Client: Which surface does the binder cover on this family 4 glycosyltransferase from Bacteroides?

Target: YWTKRMKQISDGDRIRIFIANNFYERKGYETIFKAFRKLKNENLLSRFSIKIAGVGEDLEKYKEVFHQLDSEIIFLDWIEDEEYTRTMLNTDVFIHASIFEPFGIPPIDAMKCGKVLVCSKGIKSVEGIIEDGSNGYDFNPKDDDKLYKNLCSILQHRNELEQIGTKAKEEIYKYYNENTIIESINKTISLEK

Starting minibinder: MLISKKEFEERKKELEKKFKKILYDKVEAQARKHGITDPEEIEKIAEKKWKKIVMIFVIYVAQ

This is the structural model for those sequences.
Amino acid sequence: YWTKRMKQISDGDRIRIFIANNFYERKGYETIFKAFRKLKNENLLSRFSIKIAGVGEDLEKYKEVFHQLDSEIIFLDWIEDEEYTRTMLNTDVFIHASIFEPFGIPPIDAMKCGKVLVCSKGIKSVEGIIEDGSNGYDFNPKDDDKLYKNLCSILQHRNELEQIGTKAKEEIYKYYNENTIIESINKTISLEK
Amino acid sequence: MLISKKEFEERKKELEKKFKKILYDKVEAQARKHGITDPEEIEKIAEKKWKKIVMIFVIYVAQ
């Protein structure tokens, strides 16, 4: 009964997570690992279906430590634009945990696709756009406890994920359109005074 | 990126031409009000101002 119940939870109710970053320390994989370990300790990690795309010198090290937590985590190596898009469209939650990144295109992609973005603070592309708990989730860089709590909140609000993602999509298009480019041009012109 | 690298570069090229023209026309109009008519000086001012908006422009193109 216990084994059947645990398998049924794992098979039927999984929230799909996508992570797309190369395997460098500054991309926050230690933060993600610690948050996933907290989920594992509470028997919640199996509630997620996890795909990680990326390459890098430390790939095999990260594969080993993540598989020790959950052997069902799927590591996608190099993926082309079509597979990236298809994977994103088949995702519920996108995690972007970079400690430092001056640009952040994947967070924008997730919001444009209407997905729930979980993003570290300081990613300039989405800074000031995420309203924590409303249209996405944020956390301070390296704050694995807040990332863990965000994932717990996502489980608790499973029936609202589409609504959260829709709000994200509506919000990102308010910030990146032709009028905001024109406004930026006008602002730099008037600063000459 | 949800669009291919090729599509991005094509959109960037096309949209850059459009928005640079808008910026340059506004810089030229302002420069003339202040007595600046040298085309090279106007271009230098416009390129400096373009660098200030290039980040938001690139993000827009990537959509």

Consultant: A mostly helical one. The binder's two helices lie against the target's I181, I185 and I189, with the second reaching F103 and Y176, while its N-terminal loop sits by the target's D109 and C113. All structures here are computed, and each mutant's outcome is deduced from a model's assessment of the interface, with nothing measured.

Client: What does M55I do to the binder?

Consultant: Predicted affinity falls. In the parent, M55 on helix 2 rests against the target's F103; the mutant has no reliable placement. A shorter, branched side chain may fit that ring less well than flexible methionine.

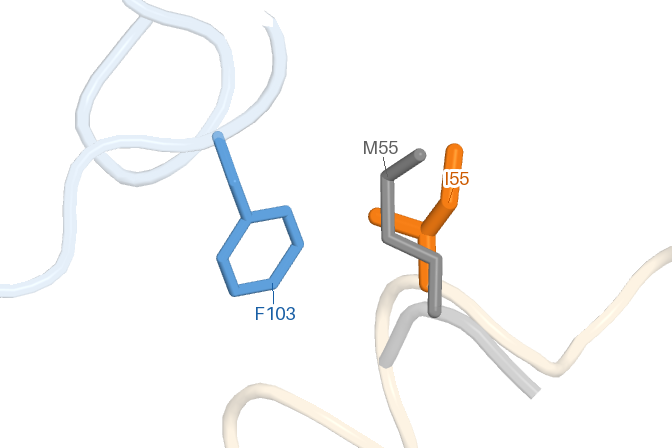
M55I near the target's F103, with the old side chain gray, the new one orange and target residues blue. Throughout, dashed lines are the polar contacts of just the one model drawn; a bond that most other predictions lack is treated as absent in the text.

Client: And L23E/K52L/I56V?

Consultant: Predicted affinity falls steeply, and the binder cannot be placed with confidence. In the parent, L23 meets the target's I185, K52 grazes T188, and I56 lies against Y176 and I181. Adding charge beside I185 or shortening residue 56 could be costly, but the effects cannot be separated.

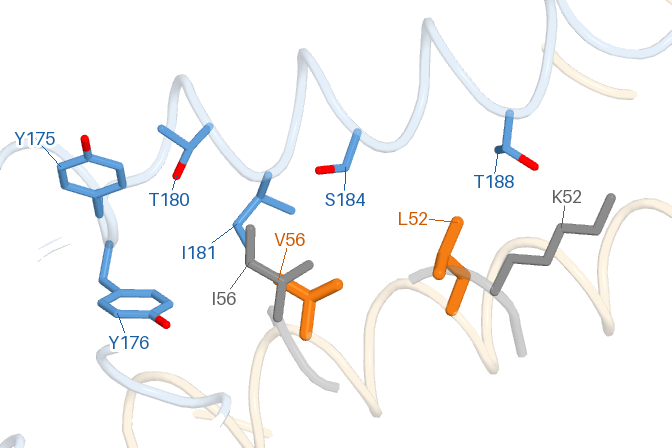
I56V and K52L laid onto the parent's pose, near the target's Y176, I181 and T188.

Client: What about F19Y/I22S/I59L?

Consultant: It brings a large fall in predicted affinity. The parent's F19 covers the target's E178, I181 and I185, I22 brushes I185, and I59 nestles among F103, I108, S125 and Y176. The mutant's placement is uncertain; either the new hydroxyls or the reshaped residue 59 might disturb this largely nonpolar packing.

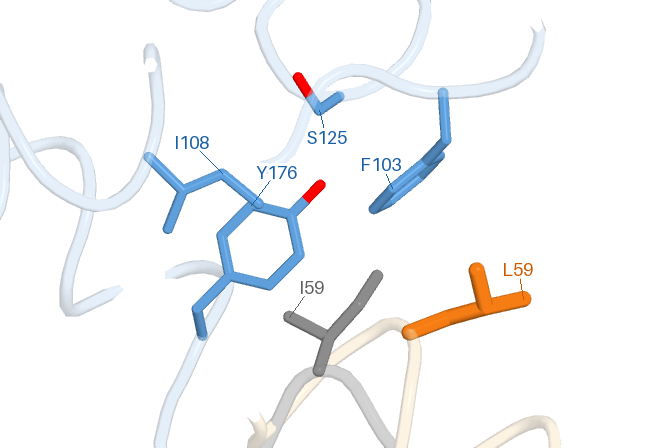
I59L among the target's F103, I108, S125 and Y176.

Client: How does F57Q fare?

Consultant: Predicted affinity rises, making this the new parent. F57 on helix 2 hardly reaches the target's I181, whereas glutamine lies against Y176. The binder also shifts: its L15, F19 and K26 gain contact with E178, I182 and I185 respectively, while M55 leaves F103 and K26 loses its hydrogen bond to N186. The benefit may come from this repositioning as much as from glutamine itself.

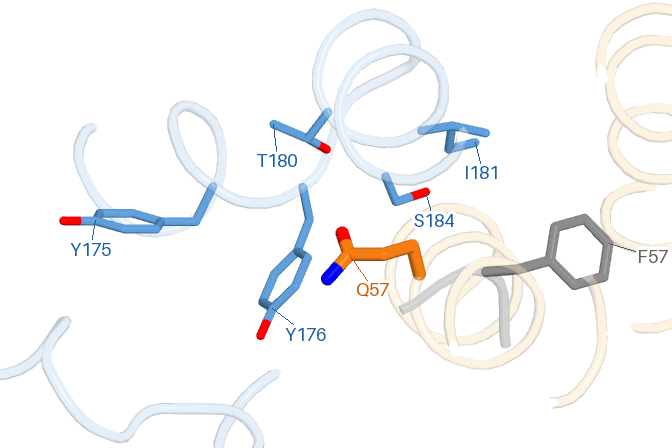
F57Q near the target's Y176, T180 and I181.

Client: What happens with A62Q?

Consultant: Predicted affinity falls sharply, leaving no dependable pose. A62, at the end of helix 2, has no consistent target contact in this parent, so the contacts do not explain the result.

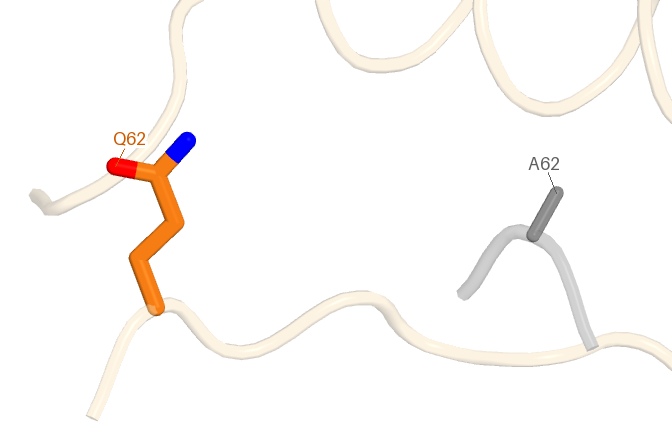
A62Q laid onto the parent's pose, with no target residue close enough to draw.

Client: And A29P?

Consultant: The fall in predicted affinity is large. A29 makes no lasting contact with the target, and the mutant cannot be positioned reliably. Proline lacks the backbone NH a helix needs, so it probably distorts helix 1.

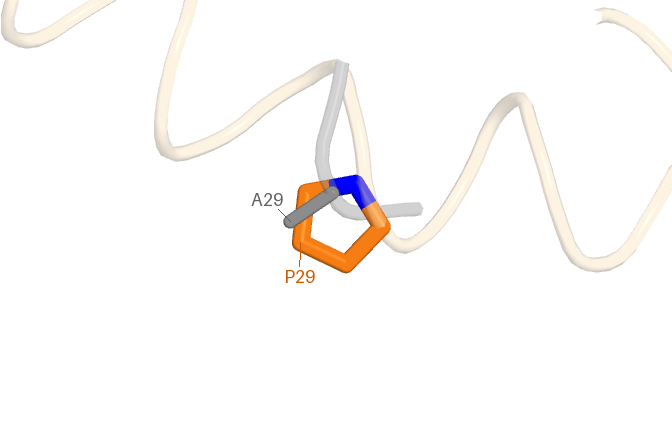
A29P laid onto the parent's pose, with no target residue within drawing range.

Client: What comes of Q30E/Q63M?

Consultant: Predicted affinity holds about level, and the parent stays. The binder's residue 30 trades a hydrogen bond to the target's I189 backbone for contact with I189 and L191. Residue 63 keeps I105 and adds I108, but gives up a hydrogen bond to D109. Gains and losses may cancel.

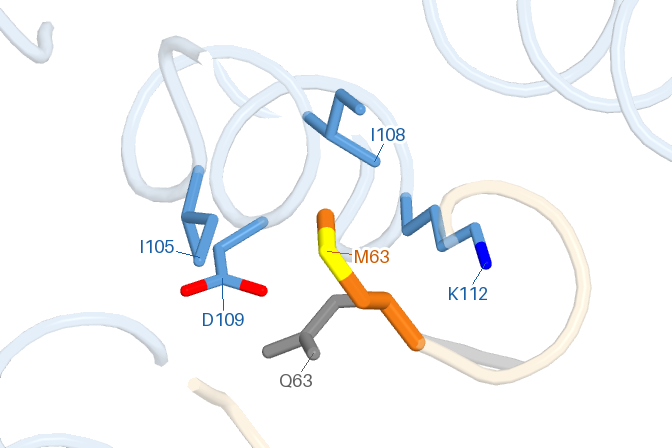
Q63M beside the target's I105, I108, D109 and K112.

Client: How about Y60H?

Consultant: Predicted affinity falls. In this parent, Y60 on helix 2 hydrogen-bonds to the target's F103 backbone and touches I105, I108, S125 and Y176. Histidine touches F103, I105 and Y176 but loses that bond, along with I108 and S125. The smaller ring seems to fill the site less well, and the binder's Q57 gaining a hydrogen bond to T180 does not compensate.

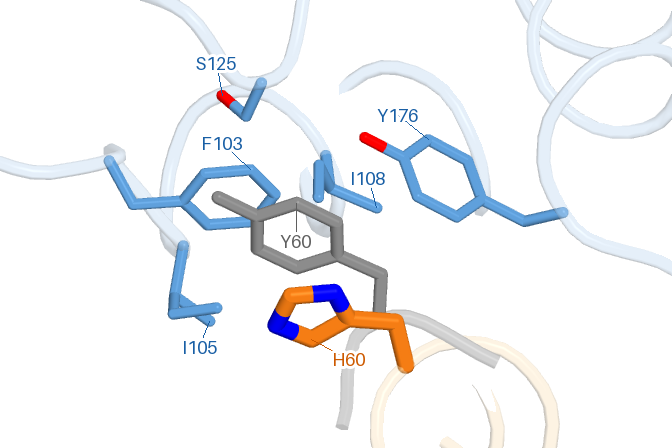
Y60H among the target's F103, I105, I108, S125 and Y176.

Client: What does I56M give?

Consultant: A steep fall in predicted affinity, with no trustworthy pose. I56 on helix 2 sits against the target's F103 in this parent. Methionine is also hydrophobic, so isoleucine's compact, branched shape may be what matters.

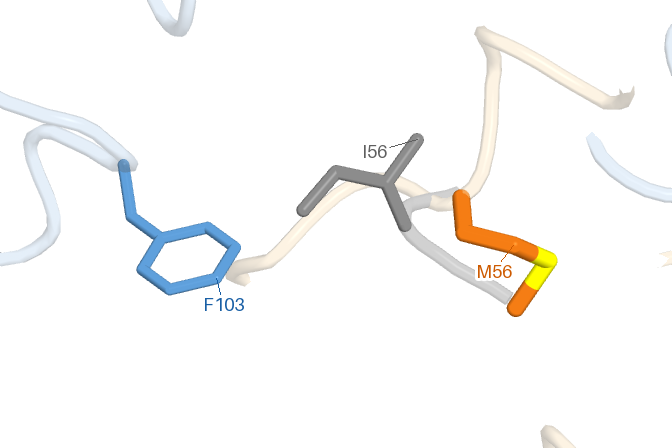
I56M laid onto the parent's pose, beside the target's F103.

Client: And S4Y/L23S/K49N?

Consultant: Predicted affinity falls a long way, and the placement becomes uncertain. The parent's S4 only skims the target's D81, but L23 contacts I185 and I189, and K49 lies along T188 and hydrogen-bonds to its backbone. Shortening those two side chains plausibly removes support, though no replacement is isolated.

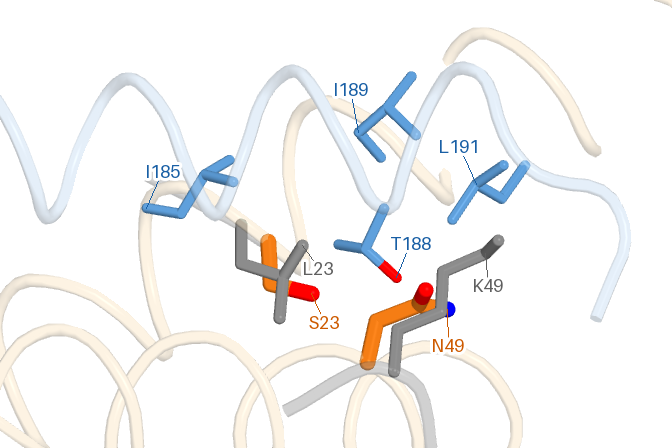
K49N and L23S laid onto the parent's pose, near the target's I185, T188 and I189.

Client: What about L2V/L23Y/V27I?

Consultant: For this mutant, predicted affinity falls heavily. In the binder's N-terminal loop, V2 keeps the target's C113 but loses L2's backbone hydrogen bond to T85. Y23 keeps I185 but loses I189, which residue 27 only grazes before and after. The binder's I22 and K26 also leave I185, suggesting that helix 1 sits less snugly.

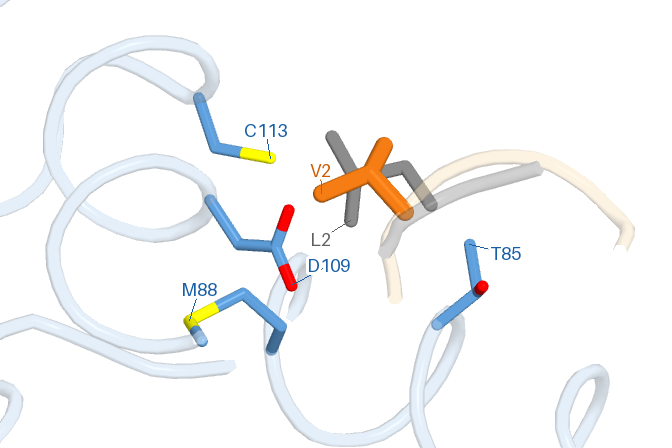
L2V near the target's T85, M88, D109 and C113.

Client: How does L23V/K48P/K49R turn out?

Consultant: Predicted affinity falls markedly, and no convincing pose emerges. The parent's L23 contacts with I185 and I189 and its K49 bond to T188 are both at stake. K48 has no regular target contact, but proline there could kink helix 2. Any of these might be responsible.

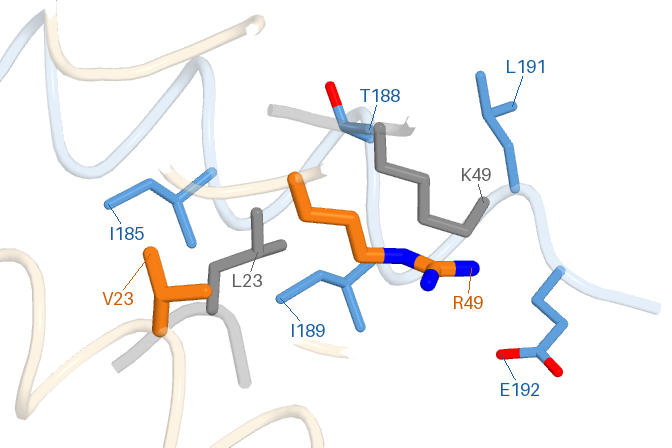
K49R and L23V near the target's I185, T188 and I189.

Client: What happens with I53N/Q57F/Q63L?

Consultant: Predicted affinity rises, and this becomes the parent. I53 simply rests on the target's S184 and T188, whereas asparagine hydrogen-bonds to both and to the I185 backbone, a natural pairing of amide and hydroxyls. L63 exchanges glutamine's I105 contact and D109 bond for I108, K112, Y173 and Y176, whose rings and carbon chains suit leucine. The restored F57 loses glutamine's Y176 contact and makes no consistent one. The pose shifts too, bringing the binder's L2 against Y84 and K112, so the credit cannot go to any single replacement.

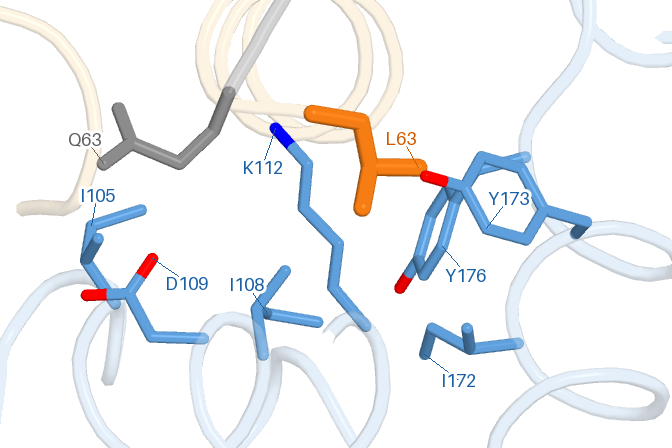
Q63L near the target's I108, D109, K112, Y173 and Y176.

Client: And M1L/L63M?

Consultant: There is a rise in predicted affinity, so both carry forward. The binder's residue 1 loses the target's I105 but keeps its backbone hydrogen bond to D109. M63 retains Y173, Y176 and a backbone bond to K112, trading side-chain contact with I108 and K112 for I172. The binder's A62 gains a backbone bond to K112, and Y60 meets E178. Methionine's reach may seat the C-terminus better, although its effect is not isolated.

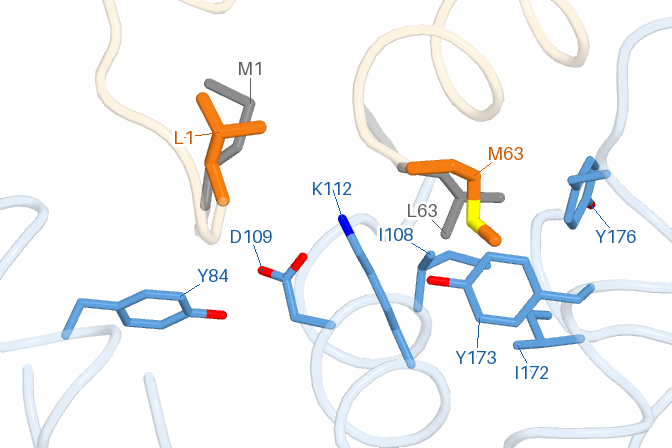
L63M and M1L near the target's D109, K112, I172, Y173 and Y176.

Client: What does S4P do?

Consultant: Predicted affinity is essentially unchanged, so serine stays. Both residues only brush the target's D81. Position 4 lies in a loop, which probably accommodates proline more readily than a helix does.

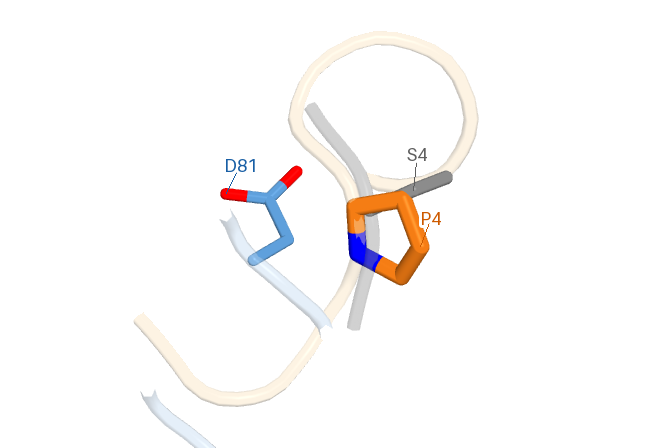
S4P beside the target's D81.

Client: And N53Y?

Consultant: Predicted affinity falls drastically. The parent's N53 hydrogen-bonds to the target's S184, T188 and I185 backbone, while the mutant has no credible placement. Both isoleucine and asparagine fit here, so tyrosine is probably too bulky, besides removing the amide.

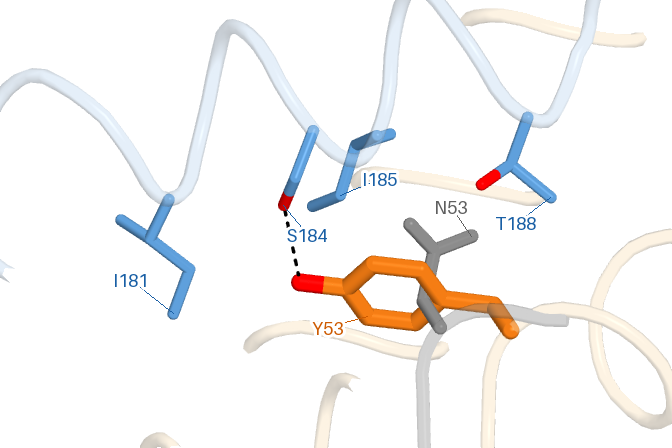
N53Y near the target's I181, S184, I185 and T188.

Client: Which design comes out best overall?

Consultant: The one carrying M1L/I53N/Q63M relative to the start, with position 57 back to phenylalanine. Its predicted affinity is far higher, and its interface is modelled with confidence.

Final sequence: LLISKKEFEERKKELEKKFKKILYDKVEAQARKHGITDPEEIEKIAEKKWKKNVMIFVIYVAM

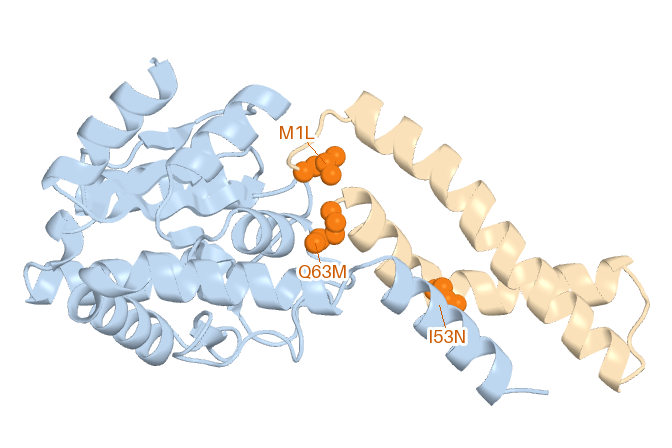
The whole final complex, with the target pale blue, the binder pale orange and side chains that differ from the start as orange spheres.

Client: So what does this target want from a binder?

Consultant: The predictions favor close-fitting hydrophobic side chains with well-placed polar ones alongside. The binder's F19, L23 and V27 cover the target's I181, I185 and I189. M55, I56, I59 and Y60 span F103, I108, Y176 and I181. At the ends, L2 lies by Y84, M88 and C113, and a long nonpolar residue at 63 meets Y173 and Y176. For polar contacts, they favor a small amide at 53 facing S184 and T188, and retain K18, K26, K49 and K52 against E178, N186, T188 and E192 respectively.

They disfavor proline within the helices, a bulky ring at 53, glutamine at 62, and even the modest replacements M55I, I56M and Y60H. Keeping L23 also looks prudent, though it only ever changes alongside other residues.